# Mutating a minibinder against a coil containing protein

The target is a coil containing protein from unclassified Caudoviricetes.

Target sequence: MEQQESFDTLEDLATNDLEVMLTSKYITSEKLKTWLTSTKEGKAISGELVSMHEQAIDSFTNCDASNVEAMQKAKMDLELTKKVYEFFNGIFQDGEIARKQLSGELE

Starting binder: MIAALAALVAALSPEIPDNPPIIRFVRLLVTFAKDDPEIAEIFYDLVAELYRLVREYRRRRRRRRRRRRRRRRR

The predicted pose of the binder on its target:
């Protein structure tokens, strides 16, 4: 099933570059998932991120509206936590999209 | 790249007010990345964004404290 043709057209070269990029995104996503789910350190940090997010939401929700310093601190804590979640989720979404493109599910 | 990531985490950690879990988190990123320069580059981008957010918070906090000081003087 494996073709052994050389890359002798621009379409072949562009397709190969795309496959390399997609494979890299998939591998990166899988490495990070494995670290977060299968190592002691990754499991500890995953639990802390969930706890920090919940605490930041609770602090913001229960914050006295007249206490500007506490409100701004709670907002900053929430933004930091959300940035981390968005970063990891972006890597995981890119990896899943890459997997589907490599398998032909997304055309 | 690992040295750059570790230096950025060291610069960020004292700037984060009262959030030990985030400080522990960014320090663990250095541990995970230590043998993988591609992962270190990815984590550097994350930590740089966190640093930007913390610096913006501290700048806004300084402005609020200056405004309160001026109002008390009047």

All structures and binding changes described here were predicted by computation, and none was measured.

## 1. L29F and L46R

Binder Leu29, in helix 2, had no steady target contact, while Leu46, in helix 3, lay against the target's Val84 and Phe87. The mutant was predicted to bind far worse than the starting design, our first baseline. It could not be placed reliably on the target. Burying a charged arginine against a hydrophobic patch was the likelier problem, though Phe29 may have contributed.

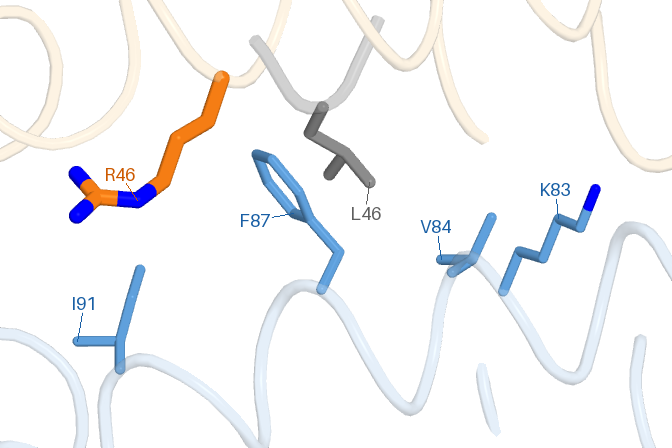
L46R near target Lys83, Val84, Phe87 and Ile91, with the old side chain in gray, the new one in orange and target residues in blue. Here and below, any dashes link polar atoms that lie close in one sampled model; the text counts only contacts that most of the models share.

## 2. F32L and L46Q

Binder Phe32, in helix 2, rested on target Trp35, and Leu46 covered target Val84 and Phe87. This pair badly underperformed the baseline in silico. No dependable binding mode emerged, perhaps because an aromatic contact was removed just as a polar amide entered a greasy site.

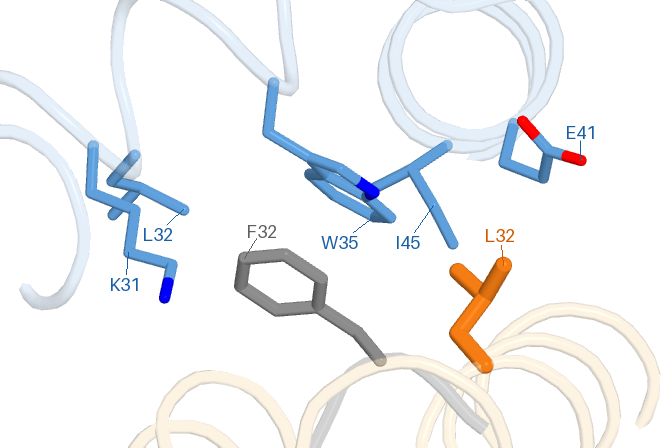
F32L with target Leu32, Trp35 and Ile45.

## 3. F25H and V54Y

From helix 2, binder Phe25 reached target Ile45, Leu49, Val84 and Phe88; Val54, in helix 3, touched target Leu80. The result was a poorer predicted binder. His25 lay against target Ala44 and Glu48 instead, and Tyr54 only grazed target Met76. The more polar imidazole probably could not replace a phenyl ring in that hydrophobic pocket.

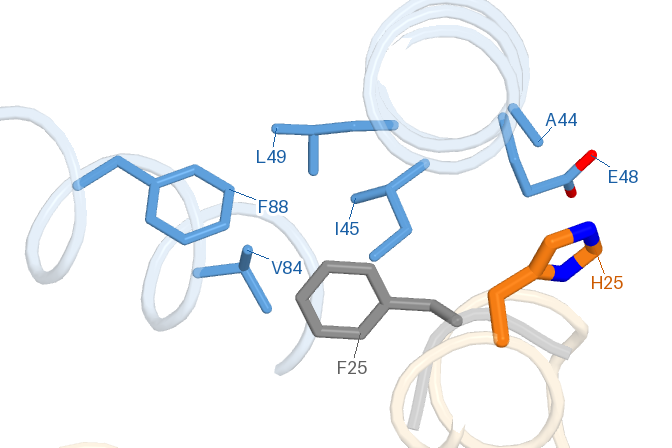
F25H among target Ala44, Ile45, Glu48, Leu49, Val84 and Phe88.

## 4. L28I and Y57T

Binder Leu28, in helix 2, touched target Ile45, and Tyr57, in helix 3, spanned target Gln72, Lys73 and Met76. Predicted binding was much worse. Ile28 kept its partner, but Thr57 retained only Met76, and the binder's Pro17 came away from the target. Both new residues are beta-branched, which may have weakened their helices.

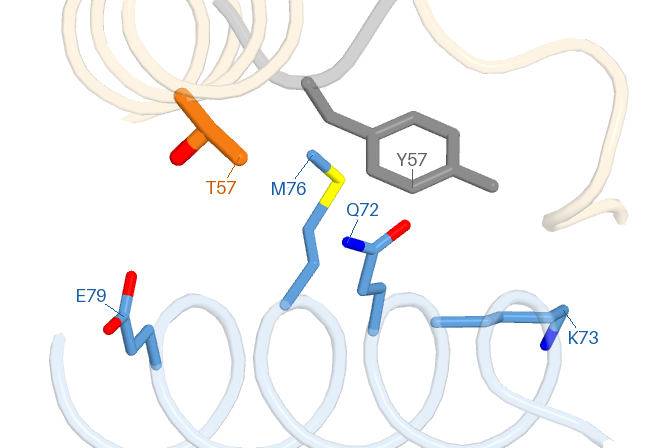
Y57T beside target Gln72, Lys73 and Met76.

## 5. F25L and L50Y

Binder Phe25 filled its hydrophobic pocket, and Leu50, in helix 3, nestled among target Leu80, Lys83 and Val84. The mutant was a far poorer predicted binder, and its position on the target was unresolved. Leucine may have underfilled one site while tyrosine crowded the other.

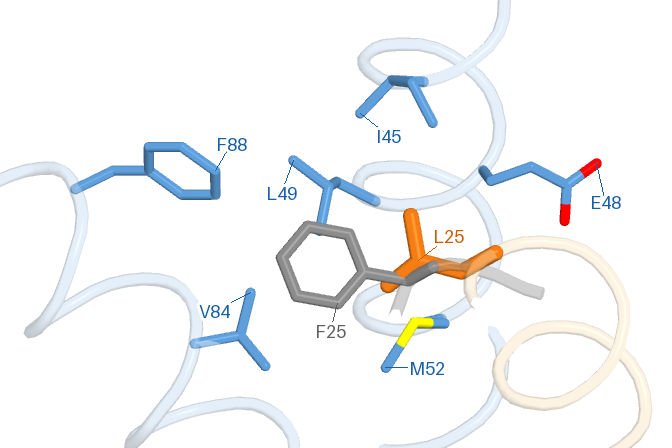
F25L with target Ile45, Leu49, Val84 and Phe88.

## 6. L46F and L53M

Along helix 3, binder Leu46 met target Val84 and Phe87, and Leu53 met target Leu80 and Lys83. In silico, the mutant underperformed the baseline. Both replacements kept those partners, with Phe46 adding target Lys83 and Met53 adding target Glu79, while binder Pro17 lost its hold. Staying hydrophobic apparently preserved the binding mode, but the longer side chains may have fitted less neatly.

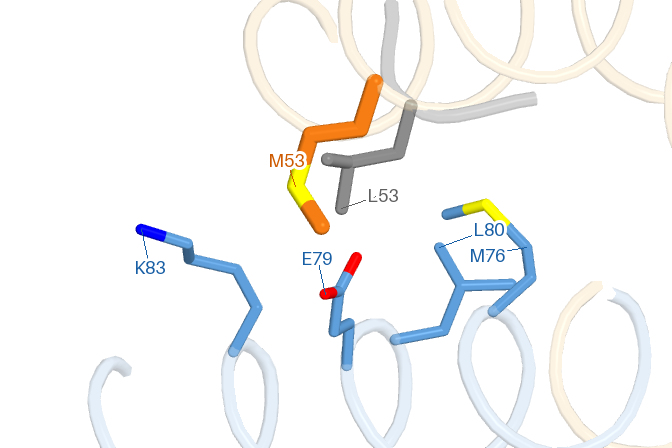
L53M near target Glu79, Leu80 and Lys83.

## 7. L46Q and L50F

These binder leucines, a helical turn apart, together covered target Leu80, Lys83, Val84 and Phe87. Replacing them was predicted to make binding far worse. As in the earlier mutant carrying Gln46, no convincing complex formed. That cast suspicion on polarity at 46, although a bulky ring at 50 could also have been responsible.

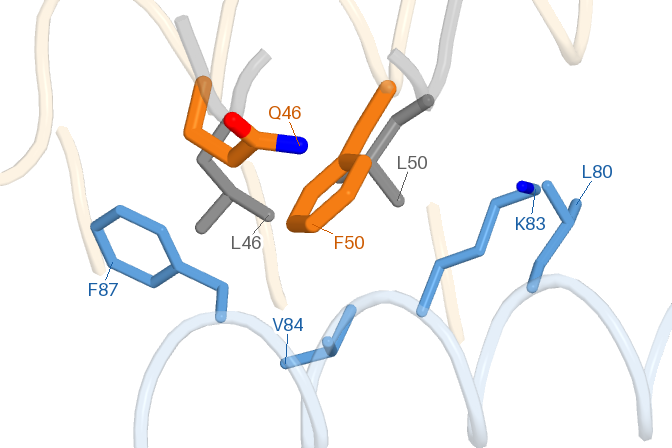
L46Q and L50F facing target Leu80, Lys83, Val84 and Phe87.

## 8. P17I and L28N

Binder Pro17, in a loop, touched target Lys73 and Met76 and made a backbone hydrogen bond to Lys73; Leu28 touched target Ile45. The mutant was predicted to bind worse. Ile17 merely brushed target Leu80, and binder Arg61 lost its salt bridge to target Glu69. Asn28 stayed against Ile45, probably a poor match for a polar side chain that also disfavors helices.

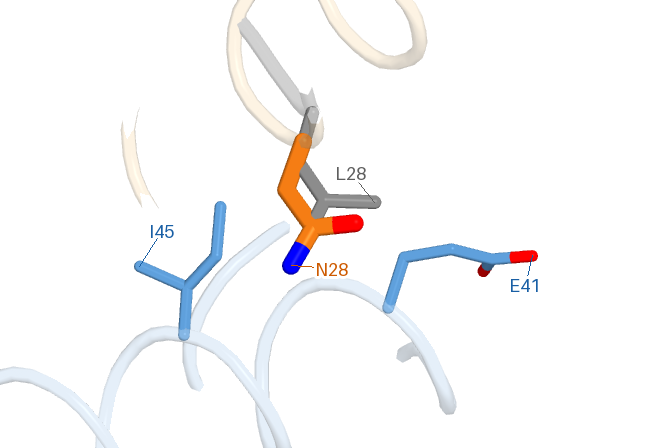
L28N beside target Glu41 and Ile45.

## 9. D18E and P21N

Binder Asp18, in the same loop, made a backbone hydrogen bond to target Lys73, and Pro21, early in helix 2, leaned on target Met52. This mutant outperformed the baseline in silico and replaced it.

Asn21 kept Met52 and added a hydrogen bond to target Gln55, which proline's side chain cannot make. Binder Leu29 now reached target Ile45, and Ile39 reached target Lys31. Glu18 hardly touched Lys73 and Pro17 lost its contacts, so that part of the loop seemed dispensable. The new hydrogen bond was a plausible source of the gain, but neither mutation was tested alone.

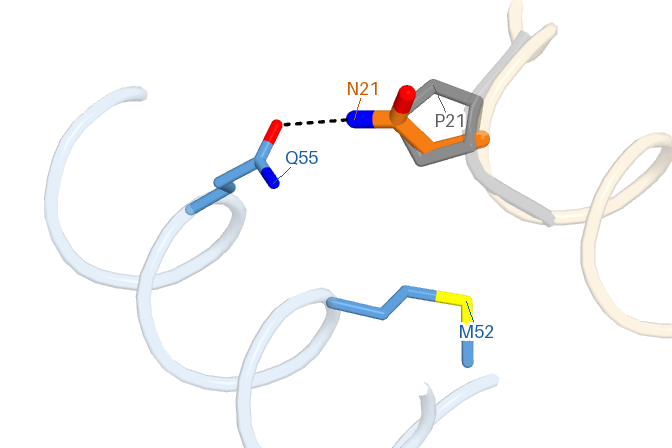
P21N with target Met52 and Gln55, the old binder laid onto the new pose.

## 10. R24L and F25W

In the new baseline, binder Arg24 formed a salt bridge with target Glu48, and Phe25 contacted target Ile45, Glu48, Leu49, Met52 and Val84. The mutant fared far worse in predicted binding. Leu24 touched Ile45 but could not replace the charge pair, and Trp25 kept only Val84. Binder Asn21 lost its hydrogen bond and Ile22 its packing, suggesting that the larger indole had pushed this end of helix 2 away.

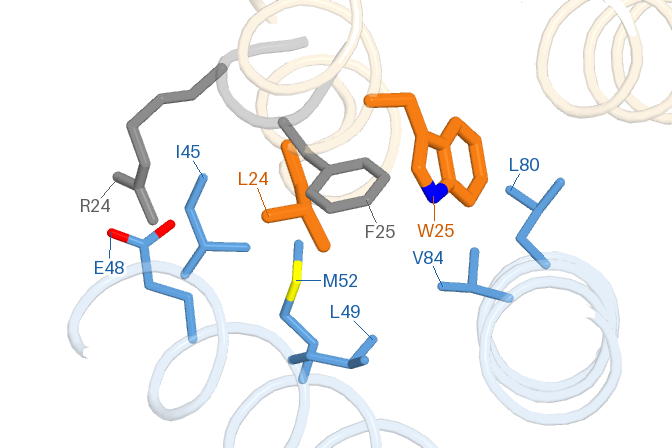
R24L and F25W near target Ile45, Glu48, Leu49, Met52 and Val84, the old binder laid onto the new pose.

## 11. L28P and D36N

Binder Leu28 now lay against target Glu48, and Asp36, in the loop between helices 2 and 3, formed a salt bridge with target Lys31. A much poorer predicted binder resulted. The binder shifted, Pro28 met target Trp35 and Ile45, and neutral Asn36 scarcely reached Lys31. Proline probably distorted the helix, compounding the lost charge pair.

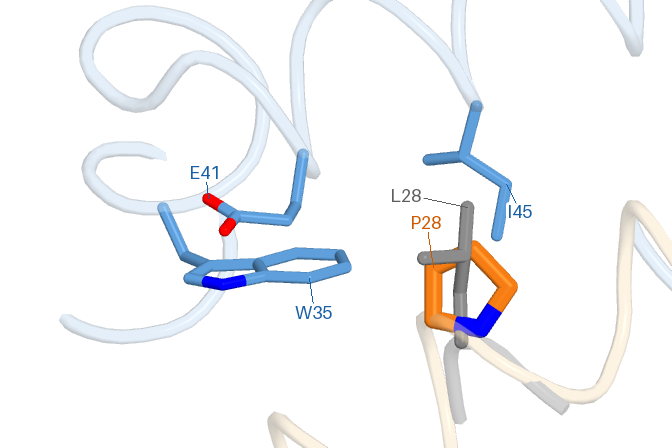
L28P with target Trp35, Glu41 and Ile45, the old binder laid onto the new pose.

## 12. N21T and I22H

Binder Asn21 touched target Met52 and hydrogen-bonded to target Gln55, while Ile22 sat between target Met52 and Leu80. The mutant underperformed in silico. Thr21 touched Gln55 without the hydrogen bond. His22 kept both partners and bonded to the backbone of target Asp77, but that may not have repaid the lost bond or the polarity introduced between two hydrophobic residues.

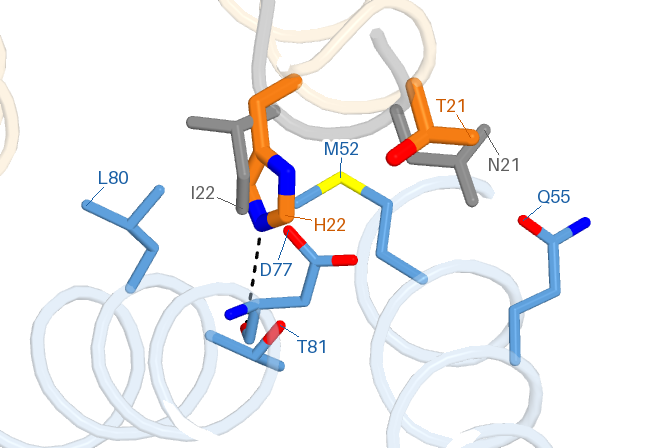
N21T and I22H among target Met52, Gln55, Asp77 and Leu80.

## 13. I39V and R65E

At the start of helix 3, binder Ile39 contacted target Lys31, Leu32 and Trp35; much farther along, Arg65 just skimmed target Gln72. Binding was predicted to be far worse. Val39, one carbon shorter, made no steady contact, and Glu65 sat near the like-charged target Glu69. Lost packing and repulsion could each have mattered.

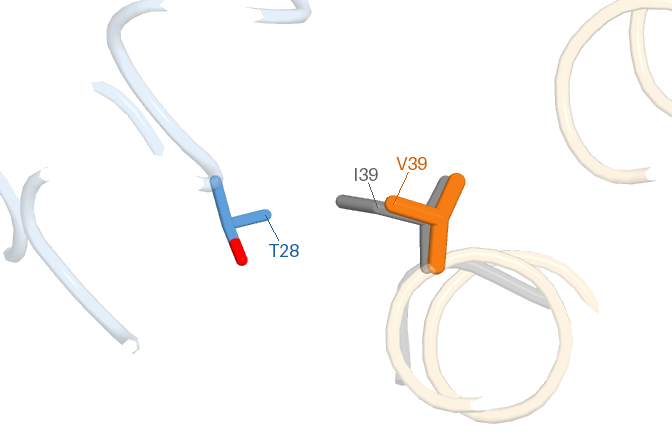
I39V with target Thr28, the old binder laid onto the new pose.

## 14. L28Y and I42M

Binder Leu28 touched target Glu48, and Ile42, in helix 3, touched target Thr28 and Leu32. The pair underperformed by a wide margin in silico. Tyr28 lay on target Ile45, displacing binder Leu29 there, while Met42 turned to target Phe87 and Ile91. These contacts looked chemically reasonable and did not explain so large a drop.

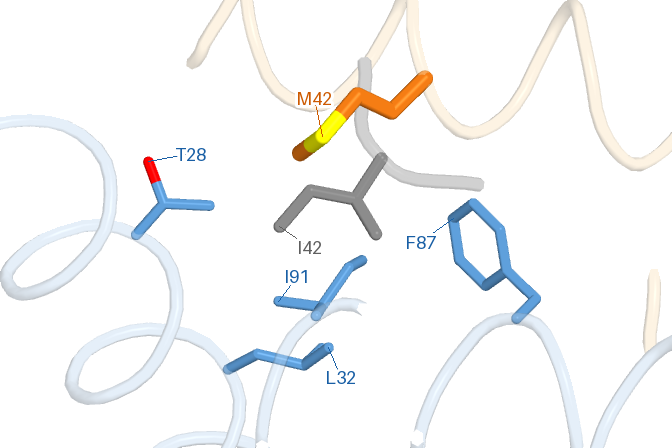
I42M among target Thr28, Leu32, Phe87 and Ile91.

## 15. L29F and I39H

Binder Leu29 touched target Ile45, and Ile39 sat against target Lys31, Leu32 and Trp35. This was a far poorer predicted binder, with no trustworthy placement on the target. Histidine may have been too polar for that site, but both mutants containing Phe29 had now lost their binding mode, so crowding there was also possible.

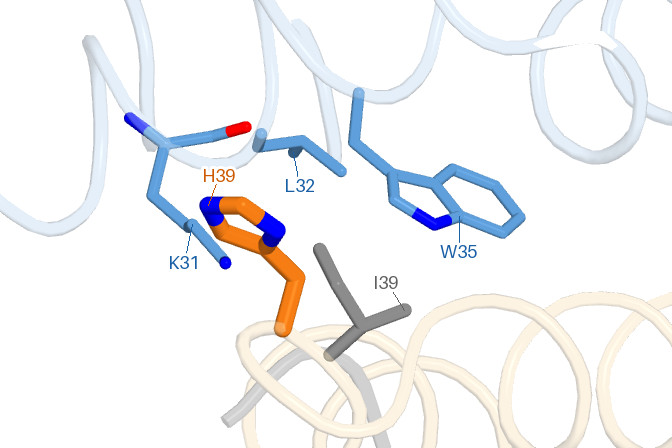
I39H near target Lys31, Leu32 and Trp35.

## 16. E38D and Y57L

In helix 3, binder Glu38 lay against target Lys31 and formed a salt bridge with it, while Tyr57 now touched only target Met76. The mutant was predicted to bind better and became the baseline. Asp38 made only glancing contact with Lys31, as did Leu57 with target Met76 and Glu79, so the contacts did not account for the gain. Leucine favors helices more than tyrosine or the earlier threonine, which might have helped, though its effect was not isolated.

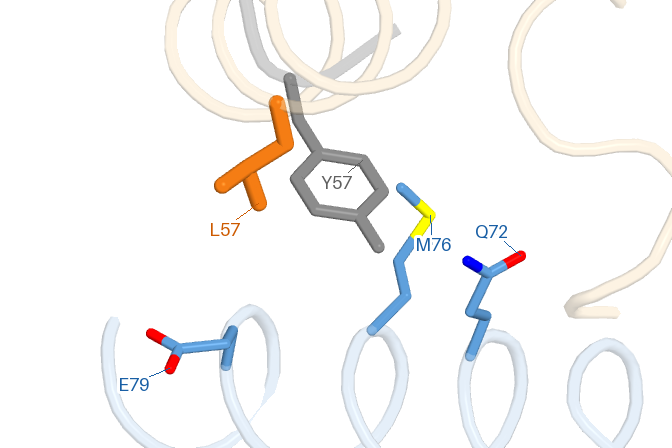
Y57L beside target Gln72, Met76 and Glu79.

## 17. N21K and L46P

Binder Asn21 held target Met52 and Gln55, and Leu46 was set against target Val84, Phe87 and Phe88. Predicted binding fell far below the baseline, and the complex could not be modelled with confidence. Proline probably disrupted helix 3 at a central contact, and lysine may have sacrificed the hydrogen bond to Gln55.

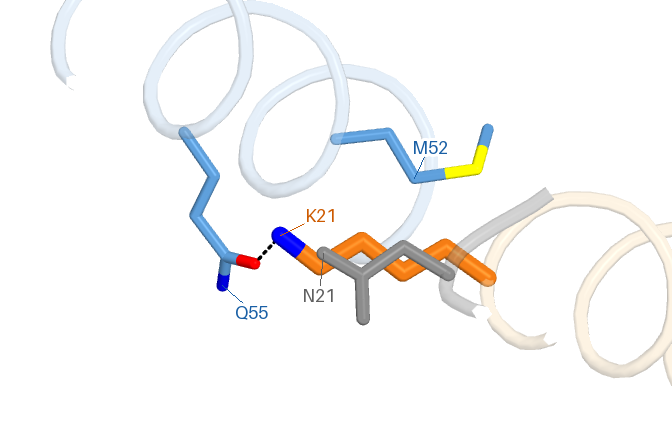
N21K with target Met52 and Gln55.

## The best design and what the target wants

Mutant 16 was the best overall, carrying D18E, P21N, E38D and Y57L. It outperformed the starting design in silico, with a confidently modelled interface.

Final binder: MIAALAALVAALSPEIPENPNIIRFVRLLVTFAKDDPDIAEIFYDLVAELYRLVRELRRRRRRRRRRRRRRRRR

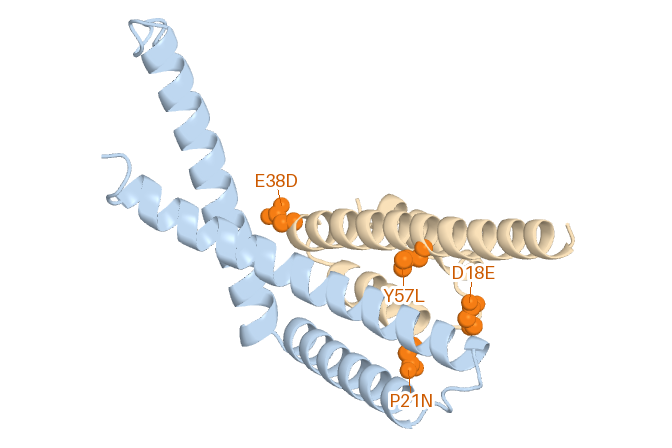
The whole final complex, with the target in pale blue, the binder in pale orange and the side chains that differ from the start as orange spheres.

Because mutations came in pairs, these single-position preferences are inferences. The predictions favor a hydrophobic face across binder helices 2 and 3, with closely matched side-chain sizes. Phenylalanine suits position 25, facing target Ile45, Leu49, Met52 and Val84, and position 32, facing target Trp35. Leucines at 46, 50 and 53 cover the target's stretch from Leu80 to Phe88. Isoleucines suit 22, against target Met52 and Leu80, and 39 and 42, around target Leu32, with leucines retained at 28 and 29.

At the rim, the predictions favor polar partners: binder Asn21 for target Gln55, and binder Arg24, Asp36 and Glu49 for target Glu48, Lys31 and Lys83, respectively. Close contact from binder positions 17, 18, 38 and 57 appears unnecessary. They disfavor polar or charged residues at 46, larger rings at 25, 29 or 50, smaller side chains at 25 or 39, proline in mid-helix, and negative charge near target Glu69.